A binder for this site on an archaeal JAB domain-containing protein faces a mixed chemical problem. The target presents a strand and a leucine-bearing loop amid many charged residues, so the binder has to cover nonpolar surface without stranding polar groups that would otherwise be satisfied by water.

Target sequence: MRRVTIPQGLVRAVDDHVAAEHPREAGGFLACERRGGCLHATEHVPLPNEAATPERRFVATVDERAPPQPRICYHSHTSASTPSGLTDVDRRKIPERYALVVFAPRGDPHSYRLFQRGLLRWRELPVGRAEAGPGEWHPLPRLA

Starting minibinder, 77 residues: MPDIKSLEDLEKAVSKMSEEEYKKFEKESEKAIESDNEADIIAAAKFVGLEGFKIALKYQEELEELLNSPKYEFSES

Modelled complex:
């Protein structure tokens, strides 16, 4: 996979869900289509966080609401002390093939980092937003 | 070739690879997993041996089983 595209309207929907849930971790799915060597998000499916400690954990039931593969599973990190990327627990426990971390320590997202699960390690992919028309892909903000 | 009997053994062997060698191993392994043909399996097995490749394959199968789990839990530590 070379890169991931999230339409601007879906980025806004994710931002709104993350902000509305803050300081609780927000999460859900982005339904996707494969377009050549790229992944393109098509639908946002927010999920409620069922965690007992939702400021530090995201727990969700995956049922008929989940879109088919390919899909992105995303969640937010809501503390400045949490990495902008996958934690060690995220790396071990996320069974999905694509994971998006939305870093929003004050509720408004500062970083979007997209990871693909490899053979033994997660690898980071470019993720950007698109408006209408070709060549309008712009990288989303990313903290290292 | 080190005797690889567990995922821990595989991770130790892989940790000795250069970044370039690991990327080649990963690419050949993913190709073999997708194609499931003997030539691709042999190519992937050159990096860690056949037993090492089988352990990587079992790990990937276990992750696919978790995708069918009705509940996900991600946590910060």
């Amino acid at each position: 996979m070379r890169r991931v595209t999230i339409p601007q309207g879906l980025v806004r929907a994710v931002d709104d869900h993350v902000a509305a849930e803050h300081p609780r971790e927000a999460g859900g799915f982005l339904a996707c289509e494969r377009r050549g060597g790229c992944l393109h998000a098509t639908e946002h499916v927010p999920l409620p966080n069922e965690a007992a400690t939702p400021e530090r954990r995201f727990v969700a039931t995956v049922d008929e609401r989940a879109p088919p593969q390919p899909r992105i599973c995303y969640h937010s990190h809501t503390s400045a002390s949490t990495p902008s990327g996958l934690t060690d627990v995220d790396r071990r426990k996320i069974p999905e093939r694509y994971a998006l971390v939305v870093f929003a320590p004050r509720g408004d997202p500062h970083s979007y980092r997209l990871f693909q699960r490899g053979l033994l390690r997660w690898r980071e992919l470019p993720v950007g937003r698109a408006e209408a028309g070709p060549g309008e892909w712009h990288p989303l903000p990313r903290l290292a | 070739m080190p005797d690889i009997k567990s995922l821990e053994d595989l991770e130790k062997a892989v940790s000795k690879m250069s970044e370039e060698e690991y990327k080649k191993f990963e690419k050949e392994s993913e190709k073999a997993i997708e194609s499931d043909n003997e030539a691709d399996i042999i190519a992937a097995a050159k990096f860690v041996g056949l037993e090492g490749f089988k352990i990587a394959l079992k790990y990937q199968e276990e992750l696919e089983e978790l995708l069918n789990s009705p509940k996900y839990e991600f946590s910060e530590s």

The binder begins with its helices around target L119 and L120 and a short strand paired with target F58 to A60. All structures and binding effects here are computed, and none has been tested experimentally.

## Mutant 1: position 71

Replacing K with W at position 71 leaves the modelled interaction essentially unchanged. Binder K71 forms a salt bridge with target E50 and rests on V59, whereas tryptophan only grazes A60, T61 and V62. The lysine's contacts appear dispensable, but the ring offers no advantage, so the starting design stays.

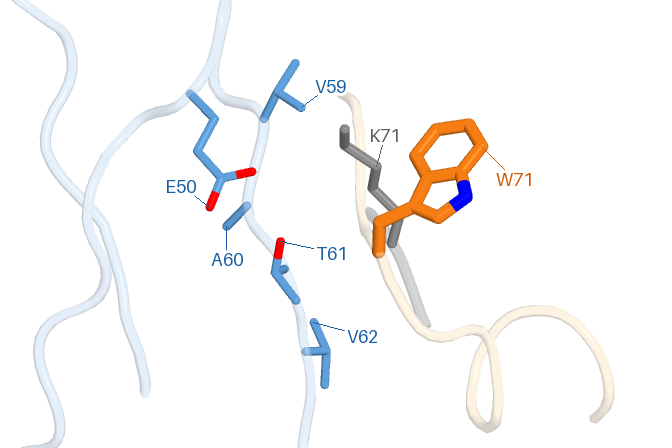
K to W at position 71 near target E50 and V59 to V62, with the old side chain gray, the new one orange and the target blue. Each close-up shows one of several predicted models, with close polar atoms joined by dashes; only those that persist from model to model count as bonds in the text.

## Mutant 2: position 70

With P to G at position 70, the modelled interaction gets much stronger. Both residues make a backbone hydrogen bond with target V62. Elsewhere, binder E11 gains a salt bridge to target R92 and some packing is lost. These contacts hardly explain so large a gain, though glycine may let the loop enter the strand with less strain. This becomes the best design so far.

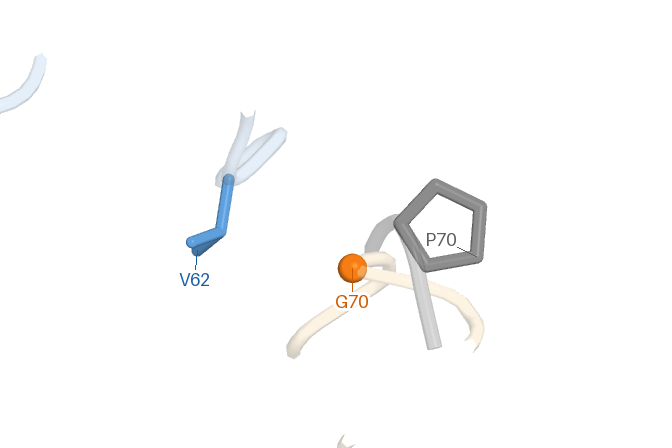
P to G at position 70 beside target V62.

## Mutant 3: positions 66 and 76

The mutant with L to E at position 66 and E to D at position 76 ranks worse. Binder L66 lies against target K93 and P95, while glutamate keeps only P95. D76 preserves the backbone bond to target R56 and adds contact with V89. Putting a charge into a nonpolar contact at 66 is a plausible cost, but the replacements are not separated.

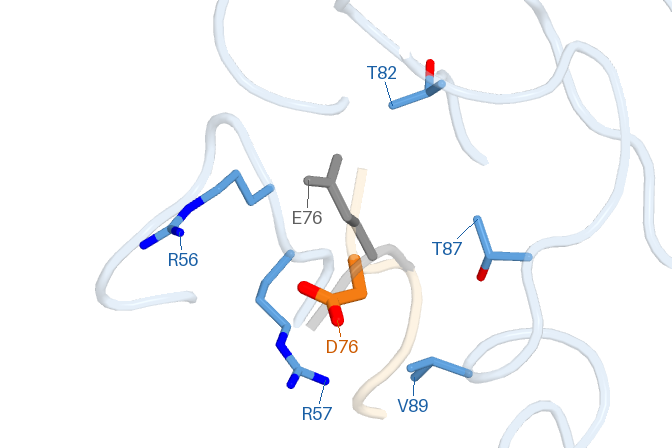
E to D at position 76 among target R56, R57, T82, T87 and V89.

## Mutant 4: positions 7 and 33

Together, L to Q at position 7 and I to Y at position 33 are predicted to be very damaging. Binder L7 loses its packing against target R92, and the E11 salt bridge to that arginine goes too. I33 only brushes target L119, and tyrosine finds no lasting partner. Either replacement could also disturb the binder's own helix packing.

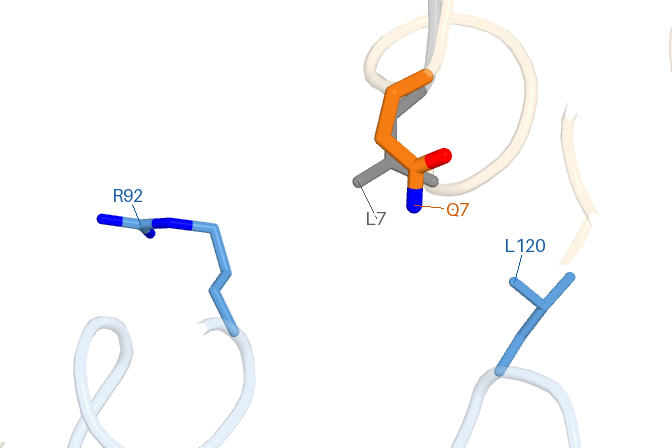
L to Q at position 7 with target R92 and L120.

## Mutant 5: positions 26 and 74

Combining E to I at position 26 with F to A at position 74 makes the modelled interaction far weaker. Isoleucine still touches target L119 but loses glutamate's hydrogen bond to that backbone and its salt bridge to R123. Alanine keeps the strand pairing, yet no longer packs against target F58. Removing the ring probably leaves a hydrophobic space underfilled, although the two effects cannot be disentangled here.

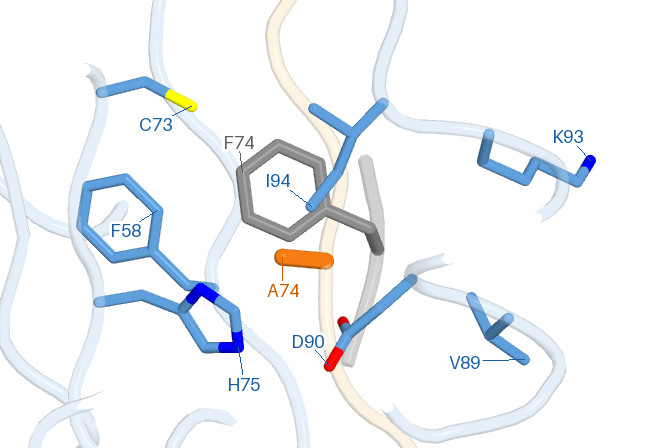
F to A at position 74 near target F58, H75 and I94.

## Mutant 6: positions 14 and 72

V to Y at position 14, paired with Y to Q at position 72, is far inferior by the score. Binder V14 sits on target L120, which the bulkier tyrosine scarcely reaches. Q72 retains the hydrogen bond to target E96 but gives up contact with F29, R71 and C73. Glutamine can mimic tyrosine's polar tip but not its broad face, so lost packing at either position may contribute.

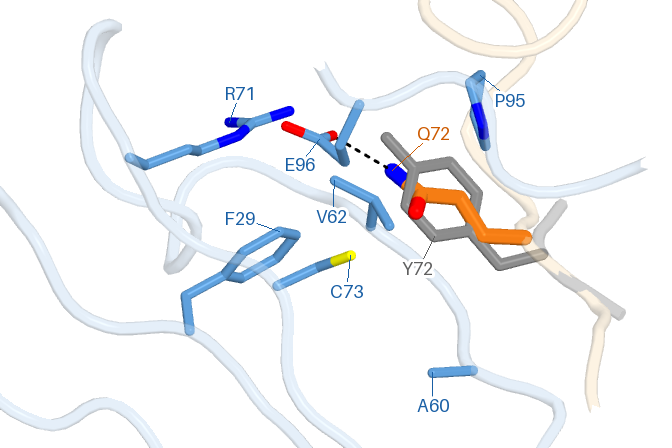
Y to Q at position 72 among target F29, V62, R71, C73, P95 and E96.

## Mutant 7: positions 59 and 75

Introducing Y to D at position 59 and S to W at position 75 is predicted to destabilize the complex greatly. Binder Y59 covers target L120 and hydrogen bonds to the R91 backbone, while aspartate hardly touches the leucine. W75 leans on target R57 and K93 but loses serine's hydrogen bonds with E25 and D90. Both swaps plausibly mismatch their surroundings, one adding charge beside a leucine and the other bulk in a polar spot.

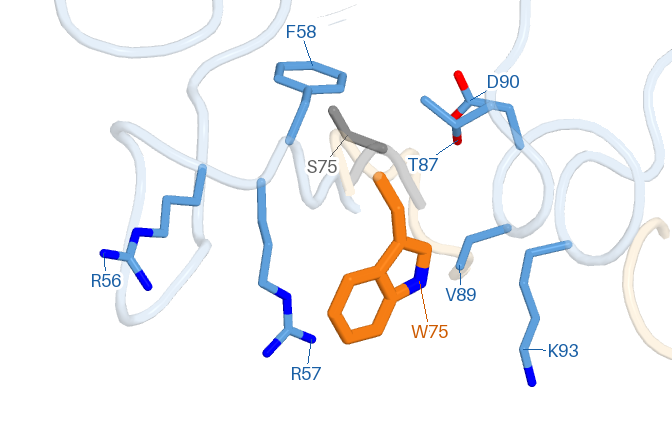
S to W at position 75 near target R57, D90 and K93.

## Mutant 8: position 77

S to N at position 77 is predicted to be tolerated, with no clear gain. The binder's terminal serine skims target R56, while asparagine settles against T82. A chain end can often adjust to a different small polar residue at little cost. The replacement is not kept here.

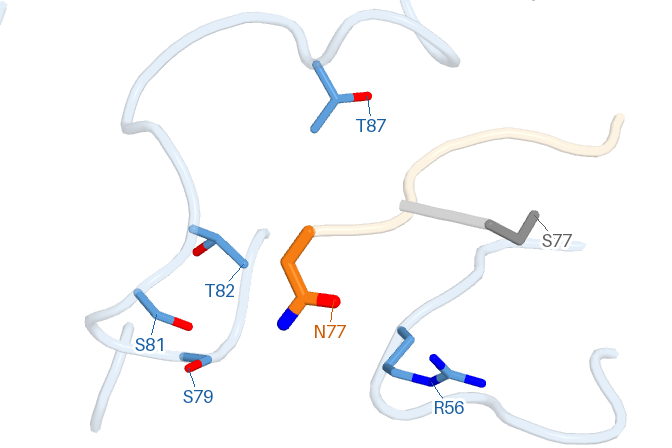
S to N at position 77 near target R56 and T82, with the old binder overlaid on the new pose.

## Mutant 9: positions 15 and 26

With S to W at position 15 and E to K at position 26, the design ranks about the same. Either residue at 15 only grazes target R121. K26 loses the R123 salt bridge and L119 backbone bond, while binder Y22 shifts its hydrogen bonding to the L119 backbone. E26 thus seems dispensable, which casts more suspicion on F to A at position 74 in mutant 5. Neither replacement is adopted.

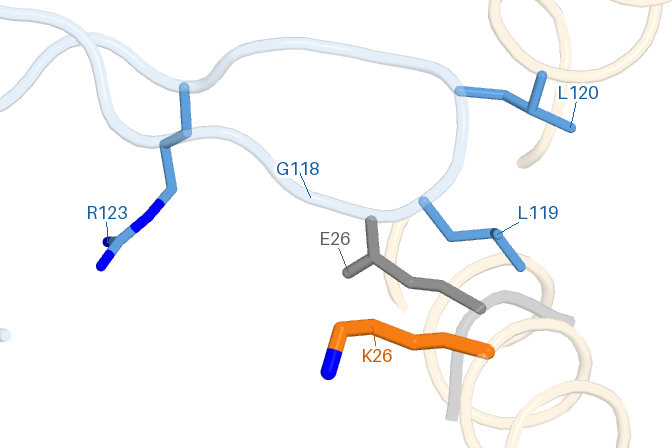
E to K at position 26 beside target G118 to L120 and R123.

## Mutant 10: position 60

The modelled interaction gets weaker with Q to D at position 60. Binder Q60 hydrogen bonds to target R117 and the L119 backbone, and also packs against L119. Aspartate holds no stable contact despite the nearby arginine. It is shorter and has no side-chain hydrogen bond donor, so reach and bonding pattern seem to matter more than opposite charge.

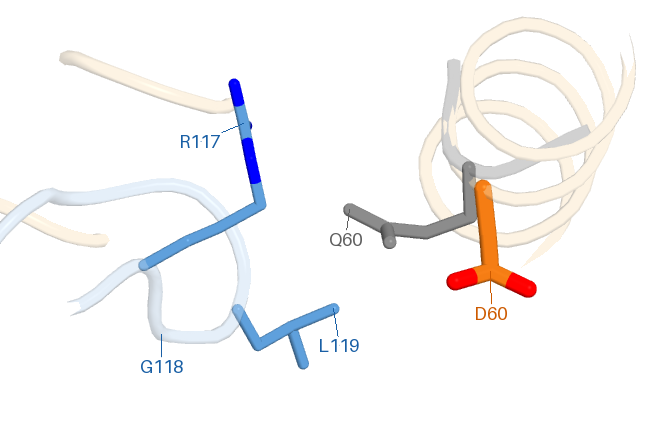
Q to D at position 60 beside target R117, G118 and L119.

## Mutant 11: position 33

On its own, I to W at position 33 ranks worse. Binder I33 has only a glancing contact with target L119, and tryptophan loses even that. Such a minor contact explains little. As with tyrosine in mutant 4, a large ring may fit poorly among the binder's helices.

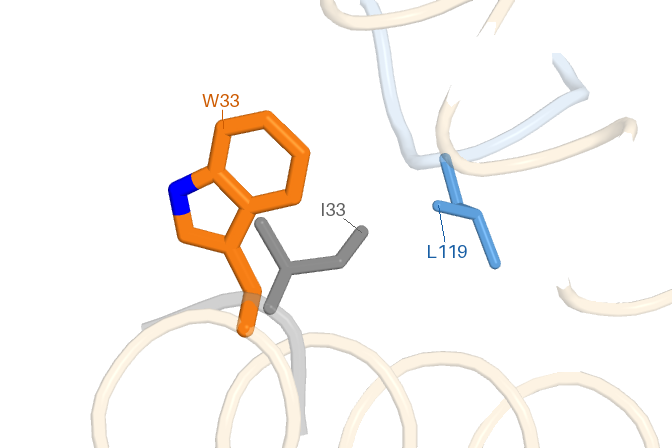
I to W at position 33 near target L119.

## Mutant 12: positions 30 and 77

E to L at position 30, together with S to N at position 77, is predicted to be advantageous. Binder E30 hardly meets target G118 and L119, whereas leucine packs against L119. N77 now rests on target R56. Since that asparagine alone made no clear difference, the extra nonpolar cover on L119 is the likelier cause, though the two may cooperate. Both are carried forward in the best design so far.

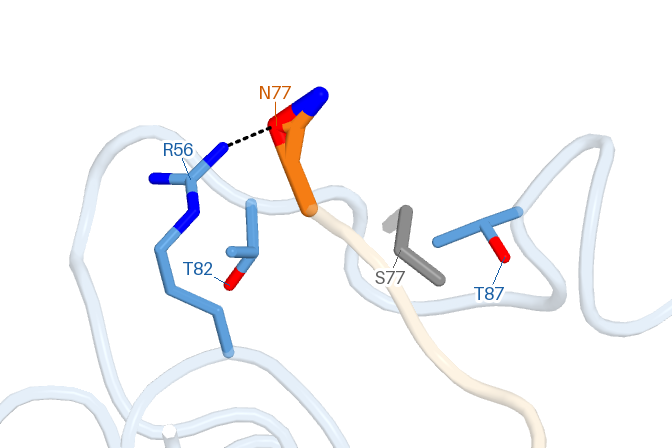
S to N at position 77 near target R56, T82 and T87, with the old binder overlaid on the new pose.

## Mutant 13: position 63

Changing L to Q at position 63 has no clear effect on the score. Glutamine keeps binder L63's packing against target R117 and adds a hydrogen bond to the R92 backbone. That bond may merely repay the cost of taking an amide out of water. Leucine stays.

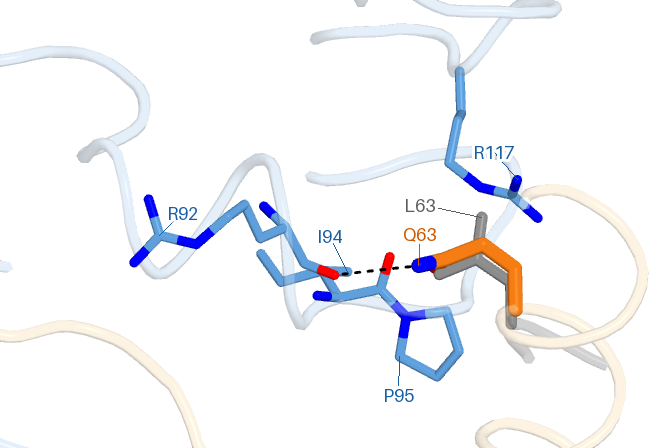
L to Q at position 63 among target R92, I94, P95 and R117.

## Mutant 14: position 76

E to I at position 76 leaves the predicted stability about level. Binder E76 forms salt bridges with target R56 and R57. Isoleucine loses these, but keeps the R56 backbone bond and V89 contact and packs against R57. Packing may be substituting for charge pairs of modest value. Glutamate is retained.

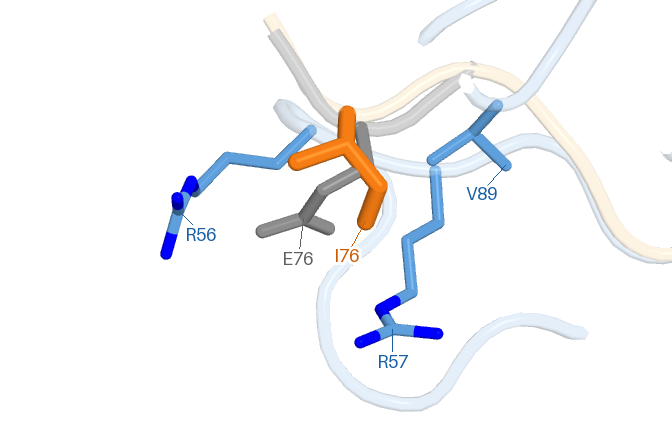
E to I at position 76 beside target R56, R57 and V89.

## Mutant 15: position 60

Q to F at position 60 ranks far worse. The ring touches target L119 but cannot make glutamine's hydrogen bonds to R117 and the L119 backbone, and binder A56 loses contact with L119. Taken with the aspartate result, this suggests that the position needs a polar group at the right distance.

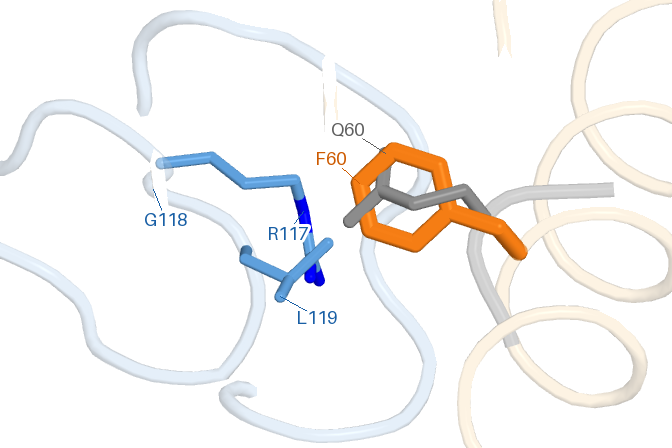
Q to F at position 60 beside target R117, G118 and L119.

## Mutant 16: position 22

Y to F at position 22 is predicted to destabilize the complex. Removing the hydroxyl ends the hydrogen bond to the target L120 backbone. The ring now touches G118 and L119 as well as R121, but binder S29, L30 and A56 all lose their packing on L119. The hydroxyl probably helps seat the target loop against the helices.

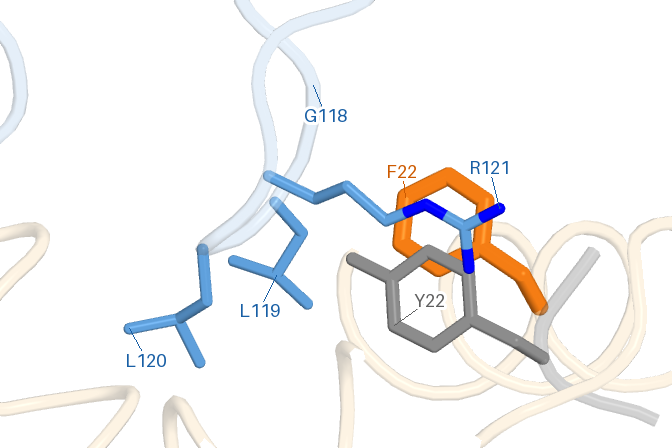
Y to F at position 22 beside target G118 to R121.

## Mutant 17: positions 63 and 73

Pairing L to Q at position 63 with E to K at position 73 gives a much weaker modelled interaction. Q63 still contacts target R117 and was tolerated alone, which points to the lysine. K73 trades glutamate's salt bridge with target R57 for one with E50, and binder Y72 loses its backbone pairing with target A60. Reversing the charge beside R57 may unsettle the strand.

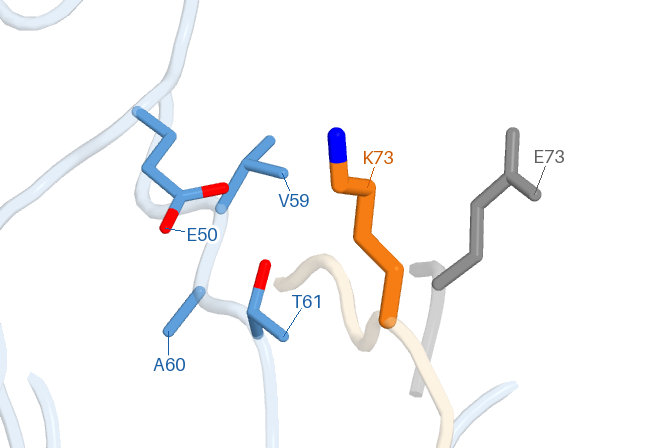
E to K at position 73 near target E50 and V59 to T61, with the old binder overlaid on the new pose.

## The resulting design and what the predictions favor

The overall best is mutant 12, carrying P to G at position 70, E to L at position 30 and S to N at position 77. It ranks far better than the start, and its interface is predicted with confidence.

Final sequence: MPDIKSLEDLEKAVSKMSEEEYKKFEKESLKAIESDNEADIIAAAKFVGLEGFKIALKYQEELEELLNSGKYEFSEN

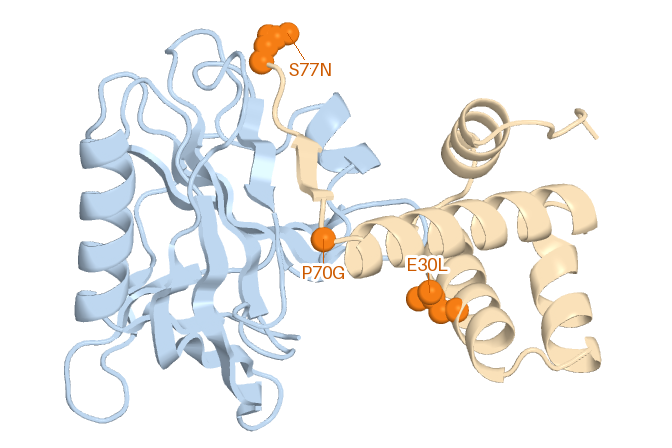
The final complex, with the target pale blue, the binder pale orange and side chains that differ from the start as orange spheres.

Around target L119 and L120, the predictions favor nonpolar cover from binder residues such as V14, L30 and Y59, combined with hydrogen bonds from Y22 and Q60 to the loop backbone. Single replacements directly support keeping those last two.

Along the target strand, they favor glycine over proline at binder position 70 and an acid at 73 facing target R57. Aromatic rings at 72 and 74, a small polar residue at 75 and leucine at 66 also look preferable, although that evidence comes from paired replacements. Binder positions 26, 63, 71, 76 and 77 allow some variation.

The changes to avoid, on these predictions, are large rings at binder position 33, a positive charge at 73, loss of the hydrogen bonding groups at 22 and 60, and removal of the rings that pack beside the target strand.